Q: The target is a phage baseplate plug family protein from Telmatospirillum sp. J64-1: MSFYDIPLSGLPESFTIRLGGQDYRLTLRWCDAPEGGWLLDLAEAEGATLAAGLPLLPGVDLLAGHAHLGVGGKLWCHSPGGLPPGPGDLGTSAQLIFETDDEEDMP

The starting nanobody, numbered sequentially along its chain, is: QVQLVESGGGLVQPGGSLRLSCAASRSFSRYDVNGWYRQAPGKERESVASHLSPDVTYYADSVKGRFTISRDNAKNTVYLQMNSLKPEDTAVYYCTTYNLKTGEDSWGQGTQVTVSS

A model of the two together, with the target as the first chain:
């Protein structure tokens, strides 16, 4: 089991990254509603949406309940004080972290 | 909950160094993120550094290149090496452990670091 930090710009963004041996598109969006916060969308590299609107909540595997997607690992949010990351925290004090299954995440 | 005990704080001149230690009452889980926070009088508490693994760490911009966090799993201890200290580093420093899987955290009592001529 290994942990990898997912590099983030700190701004809303979309990019391709390899997770568990497959390429995915991650999109980070900020929701400005009263219960707002950072949201994560997961898609295939070529555009098909797999999961959308996943809130960045510490203390949970963000991919829980999506095991059918076969991503090959778990996705964690670390944020100071165990609170959801604020608008300026992402990519700095707050991190998005991928935990692989052992060496099986090789292509 | 894990009990955390900080040590190594004190008074130091600008440009000096201190090494803070944080002894835990149990072994660290691989899901434990160890951290150092600080709070100066009249200011909000801020994250200084964190360590999940040798490859997954964080440092505040104000301390990058000067502070180093490390973890000794065999000794159940986390360290903060603070070099090139400045008066603005004066604060109470808290050791923390946050578990990625449960979301629960633990805090030490704090240790005072004072950087003054």
């Amino acid at each position: 089991m290994s942990f990898y930090d997912i590099p983030l710009s700190g701004l809303p963004e979309s990019f391709t990254i390899r997770l568990g041996g497959q390429d995915y598109r991650l999109t980070l969006r900020w929701c400005d509603a009263p219960e707002g916060g950072w949201l994560l969308d997961l898609a295939e590299a070529e555009g098909a949406t797999l999961a959308a609107g996943l809130p960045l909540l510490p203390g949970v595997d963000l991919l829980a309940g999506h095991a059918h997607l076969g991503v090959g690992g778990k996705l964690w949010c670390h944020s100071p004080g165990g609170l959801p990351p604020g608008p300026g925290d992402l990519g700095t004090s707050a991190q998005l972290i991928f935990e692989t299954d052992d060496e099986e995440d090789m292509p | 909950q894990v009990q955390l005990v900080e040590s190594g704080g004190g008074l130091v001149q600008p440009g000096g160094s201190l090494r803070l230690s944080c002894a835990a009452s149990r072994s660290f889980s691989r899901y434990d993120v160890n951290g150092w926070y600080r709070q100066a009088p009249g200011k909000e508490r801020e994250s200084v550094a964190s360590h999940l693994s040798p490859d997954v760490t964080y440092y505040a911009d104000s301390v990058k290149g000067r502070f180093t966090i490390s973890r000794d799993n065999a000794k159940n201890t986390v360290y903060l090496q603070m070099n090139s200290l400045k008066p603005e580093d004066t604060a109470v420093y808290y050791c923390t452990t946050y578990n990625l899987k449960t979301g629960e955290d633990s805090w030490g009592q704090g240790t005072q670091v004072t950087v003054s001529s």

All structures here are predicted, and effects on binding are computed from them rather than measured.

What do Y58N and Y98F do in the first step?

A: The design ranks better and becomes the parent. In CDR3, Tyr98 hydrogen-bonds to the backbone of the target's Gly59. Phe98 gives up that bond but keeps the ring against the target's His78 and Gly82 and adds Pro58, so nonpolar packing may suffice here. In CDR2, Asn58 loses tyrosine's contact with the target's Thr92 and Ser93 and only grazes Asp5 and Gln95. Either edit could account for the gain.

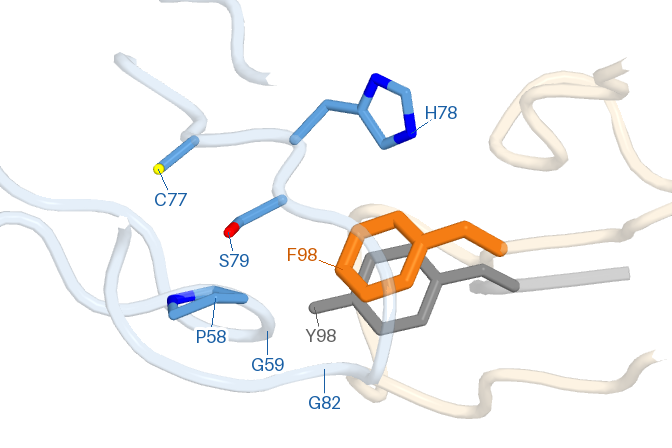
Y98F near the target's Pro58, Gly59 and His78, with the old side chain gray, the new one orange and target residues blue. Dashes in these pictures mark polar contacts in a single prediction; the text counts only contacts that most of the models share.

Q: What about V33R, F98Y, L100R and G103M?

A: Computed binding goes down sharply, and no reliable pose emerges. In the parent, Val33 of CDR1 rests on the target's His78, and Leu100 of CDR3 on Trp76, His78 and Ile97. Long, charged arginines plausibly suit this largely aromatic and aliphatic patch badly.

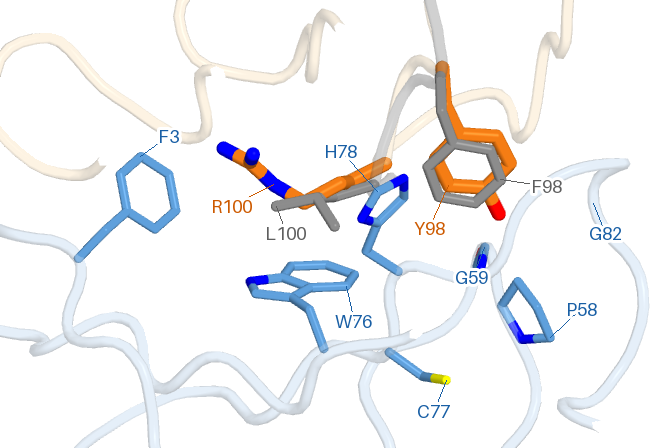
L100R and F98Y near the target's Trp76 and His78, with the variant overlaid on the earlier pose.

Q: How do V33I and D55S fare?

A: They are expected to reduce affinity. Ile33 meets the target's His78 as valine does, and neither residue at CDR2 position 55 makes a lasting contact. The framework residues Tyr37 and Ser47 lose touch with the target's Pro80 and Ser93, though the edited sites don't show why.

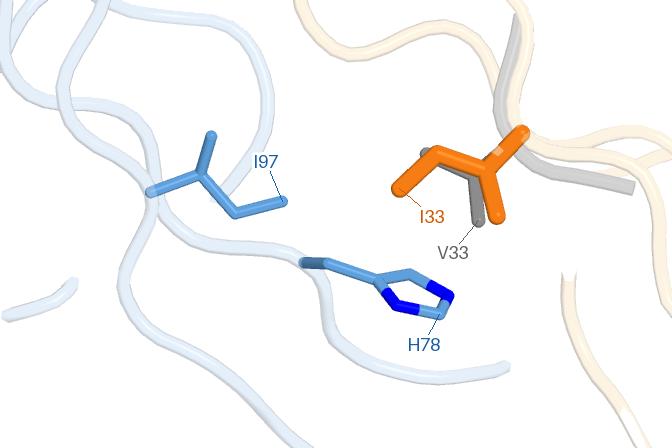
V33I beside the target's His78 and Ile97.

Q: And F98Y with D105N?

A: This is a much poorer predicted binder. Tyr98 regains the bond to the target's Gly59 but leaves His78. In CDR3, Asp105 hydrogen-bonds to the backbone of the target's Gly81, whereas Asn105 only brushes that residue. A neutral amide may be a weaker partner there than a carboxylate.

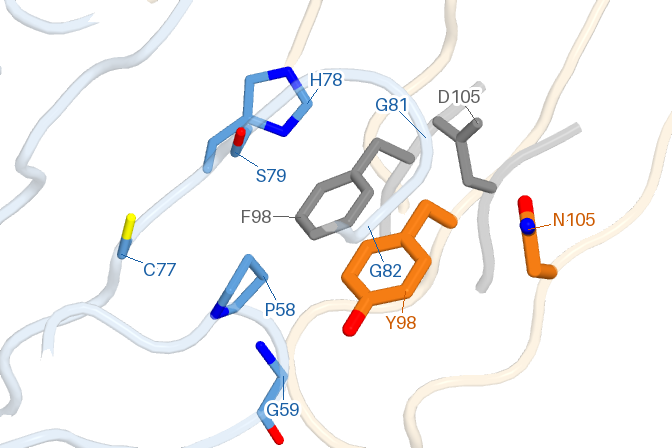
F98Y and D105N near the target's Gly59, His78 and Gly81.

Q: What happens with Y31I and F98Q?

A: The variant ranks worse. Tyr31 in CDR1 lies against the target's Phe3, Trp76 and Glu99 and hydrogen-bonds to Glu99, while Ile31 hardly reaches Phe3. The binder's Arg30 also loses its salt bridge to Glu99. Gln98 forms hydrogen bonds with the target's His78 and the Ser79 backbone, but these apparently don't offset the losses.

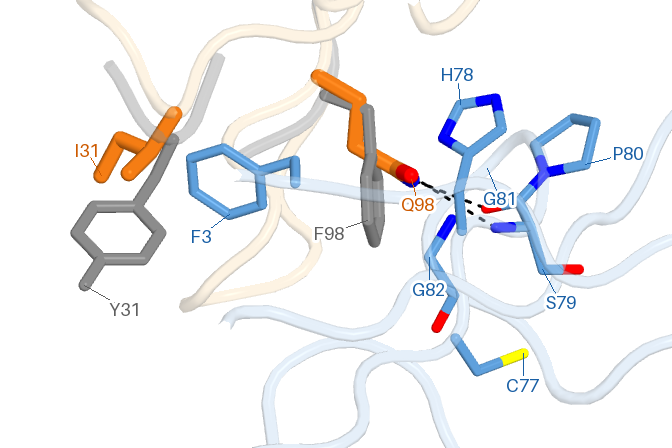
F98Q and Y31I with the target's Phe3, His78 and Ser79.

Q: What comes of L52F, V56P and T102Y?

A: They are predicted to diminish binding greatly, leaving the placement uncertain. The parent's Leu52 in CDR2 sits on the target's Phe3 and Ile97, and Val56 also touches Phe3. A larger ring might crowd that spot, and proline could distort the loop.

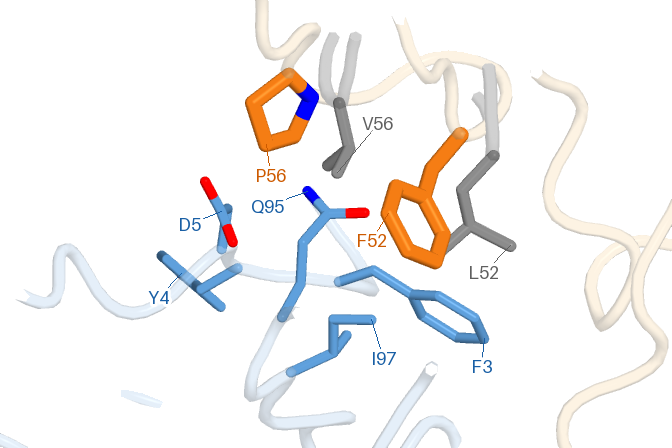
L52F and V56P near the target's Phe3 and Ile97.

Q: How about S50T, L52N and L100S?

A: Computed binding drops steeply, with no dependable pose. The binder's Ser50 has only marginal contact with the target's Gln95, but the leucines together cover Phe3, Trp76, His78 and Ile97. Small polar replacements probably leave that surface poorly covered.

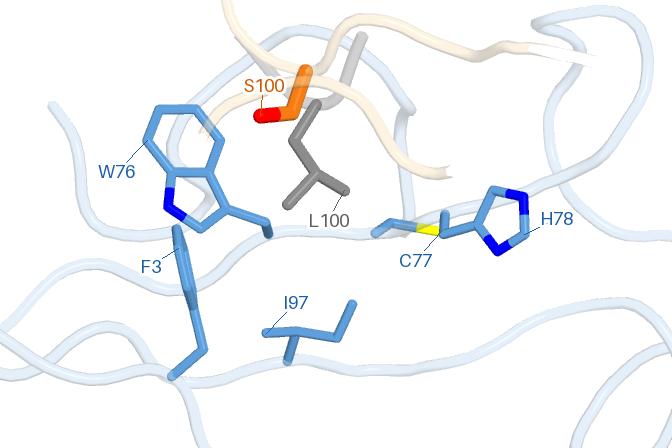
L100S near the target's Trp76, His78 and Ile97, with the variant superposed on the earlier pose.

Q: What if F98L and L100F go in together?

A: The design ranks far worse and cannot be placed with confidence. Both side chains flank the target's His78 in the parent. Swapping them keeps both positions hydrophobic, which suggests that shape matters here too.

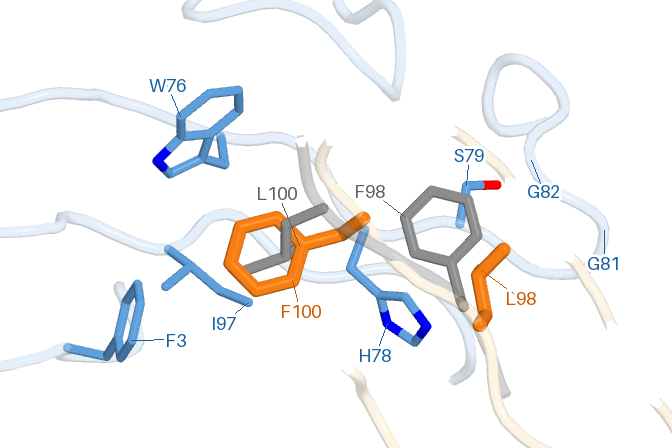
L100F and F98L around the target's Trp76 and His78.

Q: What is the effect of D32E, N58Y, F98Y and D105E?

A: Affinity is expected to fall. The restored tyrosines recover their starting contacts, while the binder's Leu100 loses the target's Ile97. Glu105 holds the target's Gly81 backbone as aspartate does, and position 32 has no stable contact either way. The result is consistent with the first step, although two other edits come along.

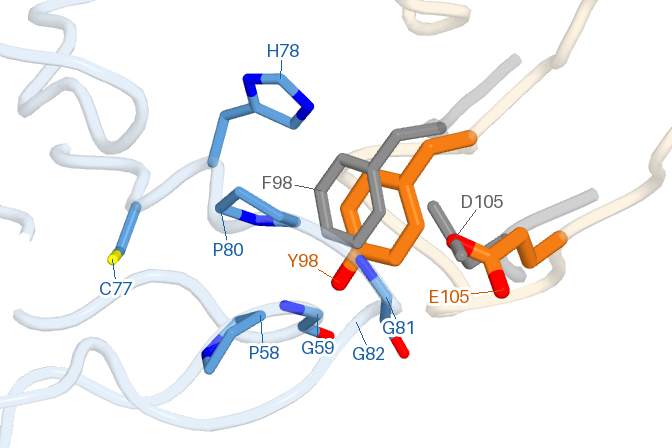
F98Y and D105E near the target's Gly59, His78 and Gly81.

Q: And F98Y paired with K101R?

A: That makes a far poorer predicted binder, without a trustworthy pose. The parent's Lys101 in CDR3 lies on the target's Trp76. Arginine keeps the charge and Tyr98 adds only a hydroxyl, so the known contacts don't explain so large a drop.

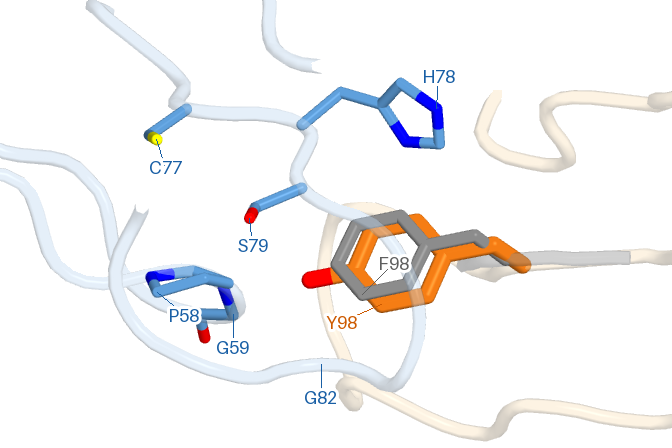
F98Y near the target's Pro58, Gly59 and His78.

Q: Where do R30H, V33N, L52F and L100W lead?

A: Computed binding goes far down, and the pose is unresolved. Histidine is shorter than Arg30 and mostly neutral, so it is unlikely to keep the salt bridge with the target's Glu99. Asn33 puts a polar group where valine meets the target's His78, and both leucines become bulkier. Any of these could contribute.

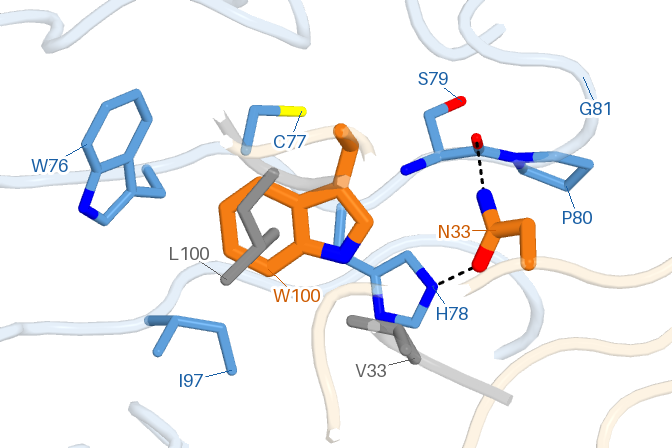
L100W and V33N near the target's Trp76, His78 and Ile97.

Q: What do S50P, F98Y and L100Y do?

A: They are expected to reduce affinity severely, and no convincing complex forms. Tyr100 may fit the target's Trp76, His78 and Ile97 less well than branched leucine, while Pro50 could disturb the binder's strand entering CDR2.

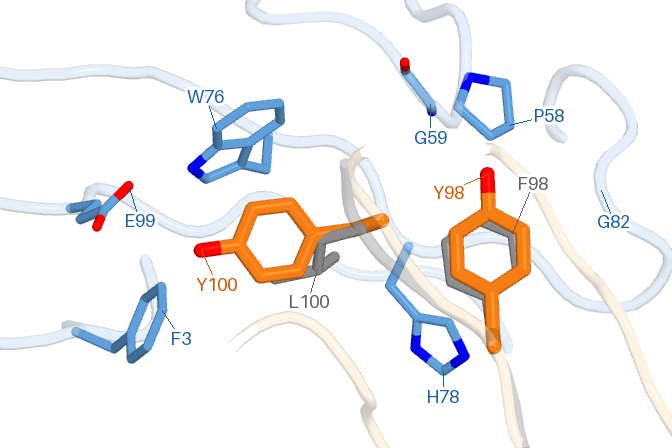
L100Y and F98Y near the target's Gly59, Trp76 and His78, with the variant overlaid on the earlier pose.

Q: How do Y31Q, S50L, L52I and D105I turn out?

A: The variant ranks much worse and has no reliable placement. Gln31 lacks the ring that lies on the target's Phe3 and Trp76, and the Ile105 side chain cannot hydrogen-bond to the target's Gly81. With positions 50 and 52 also reshaped, the cause stays open.

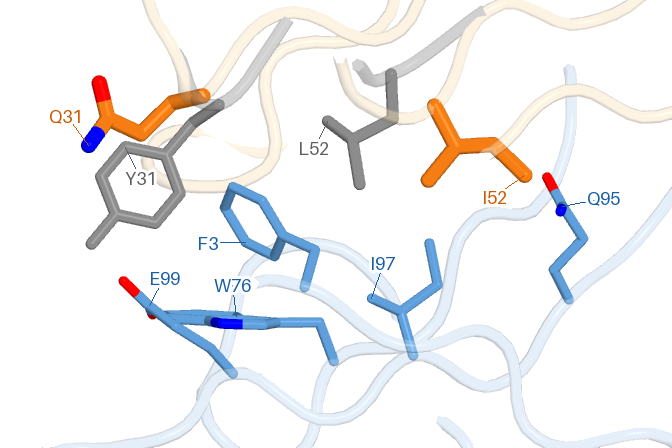
L52I and Y31Q near the target's Phe3, Ile97 and Glu99, with the variant superposed on the earlier pose.

Q: What about Y31F, F98Y and D105E?

A: Binding is predicted to diminish sharply, with the pose in doubt. Phe31 keeps the ring but lacks the hydroxyl to bond with the target's Glu99. The other two edits appear in the ninth step with a milder loss, hinting that this hydroxyl matters, though the remaining edits differ too.

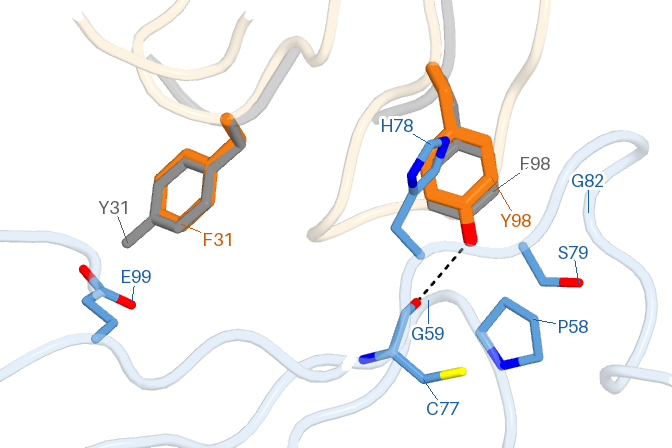
F98Y and Y31F with the target's Gly59, His78 and Glu99.

Q: And N34V, D55S, K101R and D105E?

A: These are expected to enhance affinity, and all four pass into the new parent. Ser55 gains a hydrogen bond to the backbone of the target's Phe3, and the binder's Val56 regains the target's Tyr4 and Ile97. Arg101 stays on the target's Trp76 and Glu105 keeps the bond to Gly81, while position 34 stays out of steady contact. The new bond may help, but D55S also appears in the losing third step, so its effect seems to depend on context.

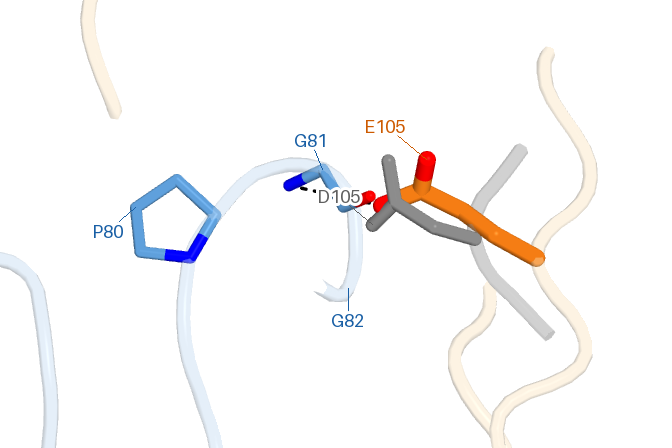
D105E beside the target's Pro80, Gly81 and Gly82.

Q: What happens with V33P, L52I, V56M and L100V?

A: Computed binding falls heavily, and no pose is credible. All four original side chains rest on the target's strands, from Phe3 to His78. The replacements are nonpolar but differ in length, branching or backbone freedom, again suggesting a need for close fit.

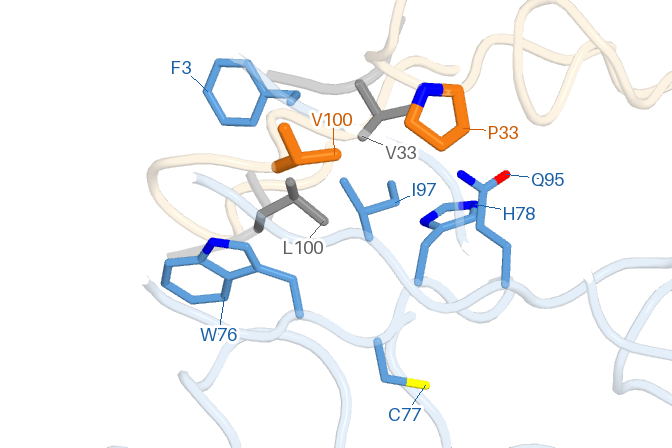
L100V and V33P near the target's Trp76, His78 and Ile97.

Q: How do S55W and V56I compare with the parent?

A: They give a poorer predicted binder. Ile56 touches the target's Phe3, Tyr4, Asp5 and Ile97 just as valine does. Trp55 loses serine's bond to the Phe3 backbone and finds no lasting contact, so its bulk seems to buy nothing.

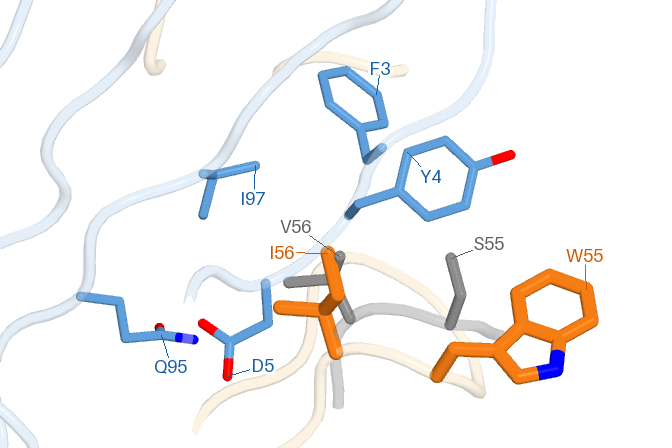
V56I and S55W along the target's Phe3, Tyr4 and Asp5.

Q: What do V33I, S55Q and N99R bring?

A: They are predicted to boost binding, and this design becomes the parent. Ile33 remains on the target's His78, Gln55 only skims Phe3, and CDR3 position 99 has no steady contact before or after. The binder's Phe98 even loses the target's Gly82, and Leu100 loses His78. The contacts don't explain the gain, but they show that the Ser55 bond is dispensable.

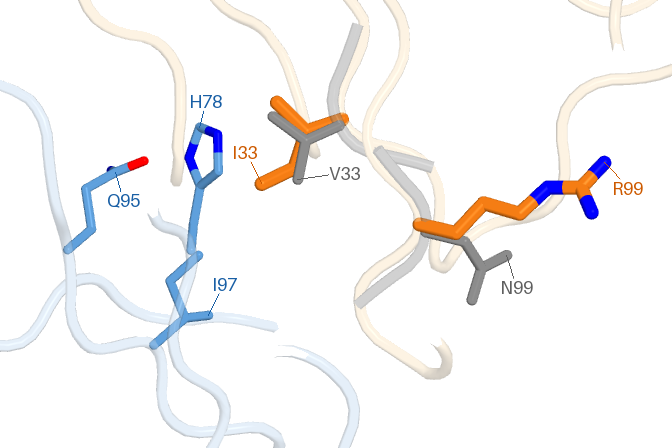
V33I and N99R near the target's His78, Gln95 and Ile97.

Q: And R30W with F98Y?

A: The variant ranks far worse, and the pose shifts. Trp30 loses arginine's contact with the target's Met1 and its salt bridge to Glu99. Tyr98 comes away from the target's His78, and the binder's Leu100 loses a backbone hydrogen bond with Gly59. Losing the charge pair may help dislodge the binder.

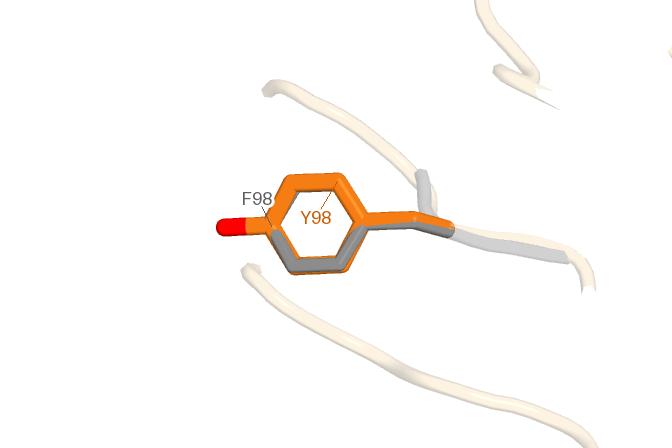
F98Y with the old binder overlaid on the new pose, where no target residue is near enough to draw.

Q: Which design comes out on top?

A: The one from the eighteenth step, which ranks far better than the start and has a confidently predicted interface. It carries V33I, N34V, D55Q, Y58N, Y98F, N99R, K101R and D105E, and its sequence is: QVQLVESGGGLVQPGGSLRLSCAASRSFSRYDIVGWYRQAPGKERESVASHLSPQVTNYADSVKGRFTISRDNAKNTVYLQMNSLKPEDTAVYYCTTFRLRTGEESWGQGTQVTVSS

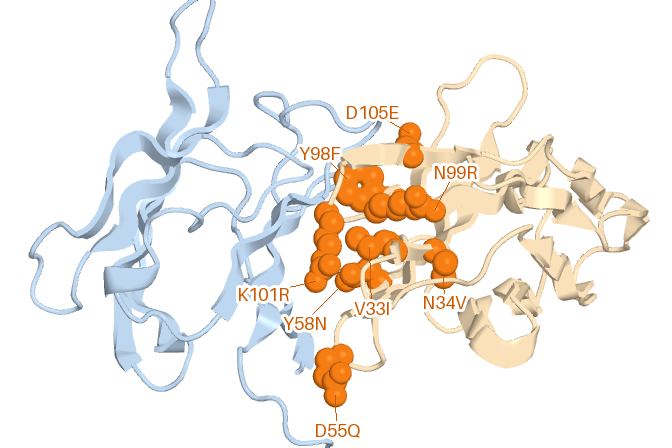
The final complex, with the target pale blue, the binder pale orange and side chains that differ from the start as orange spheres.

Q: What does this target want from a binder?

A: The predictions favor closely fitted nonpolar side chains on its strands. In the binder, that means Leu52 on the target's Phe3 and Ile97, Val56 along Phe3 to Asp5, Leu100 on Trp76, and Phe98 with valine or isoleucine at 33 on His78.

Around these, they favor polar anchors: Arg30 and Tyr31 for the target's Glu99, Asn58 hydrogen-bonding to Asp5, an acidic residue at 105 for the Gly81 backbone, and the Leu100 backbone paired with Gly59. Lysine or arginine at 101 can lie on the target's Trp76.

They disfavor replacing Leu52 or Leu100, even with similar residues, as well as removing Arg30 or Tyr31 and restoring Tyr98 despite the hydrogen bond it can make. Every step combines edits, so these are recurring patterns rather than isolated effects.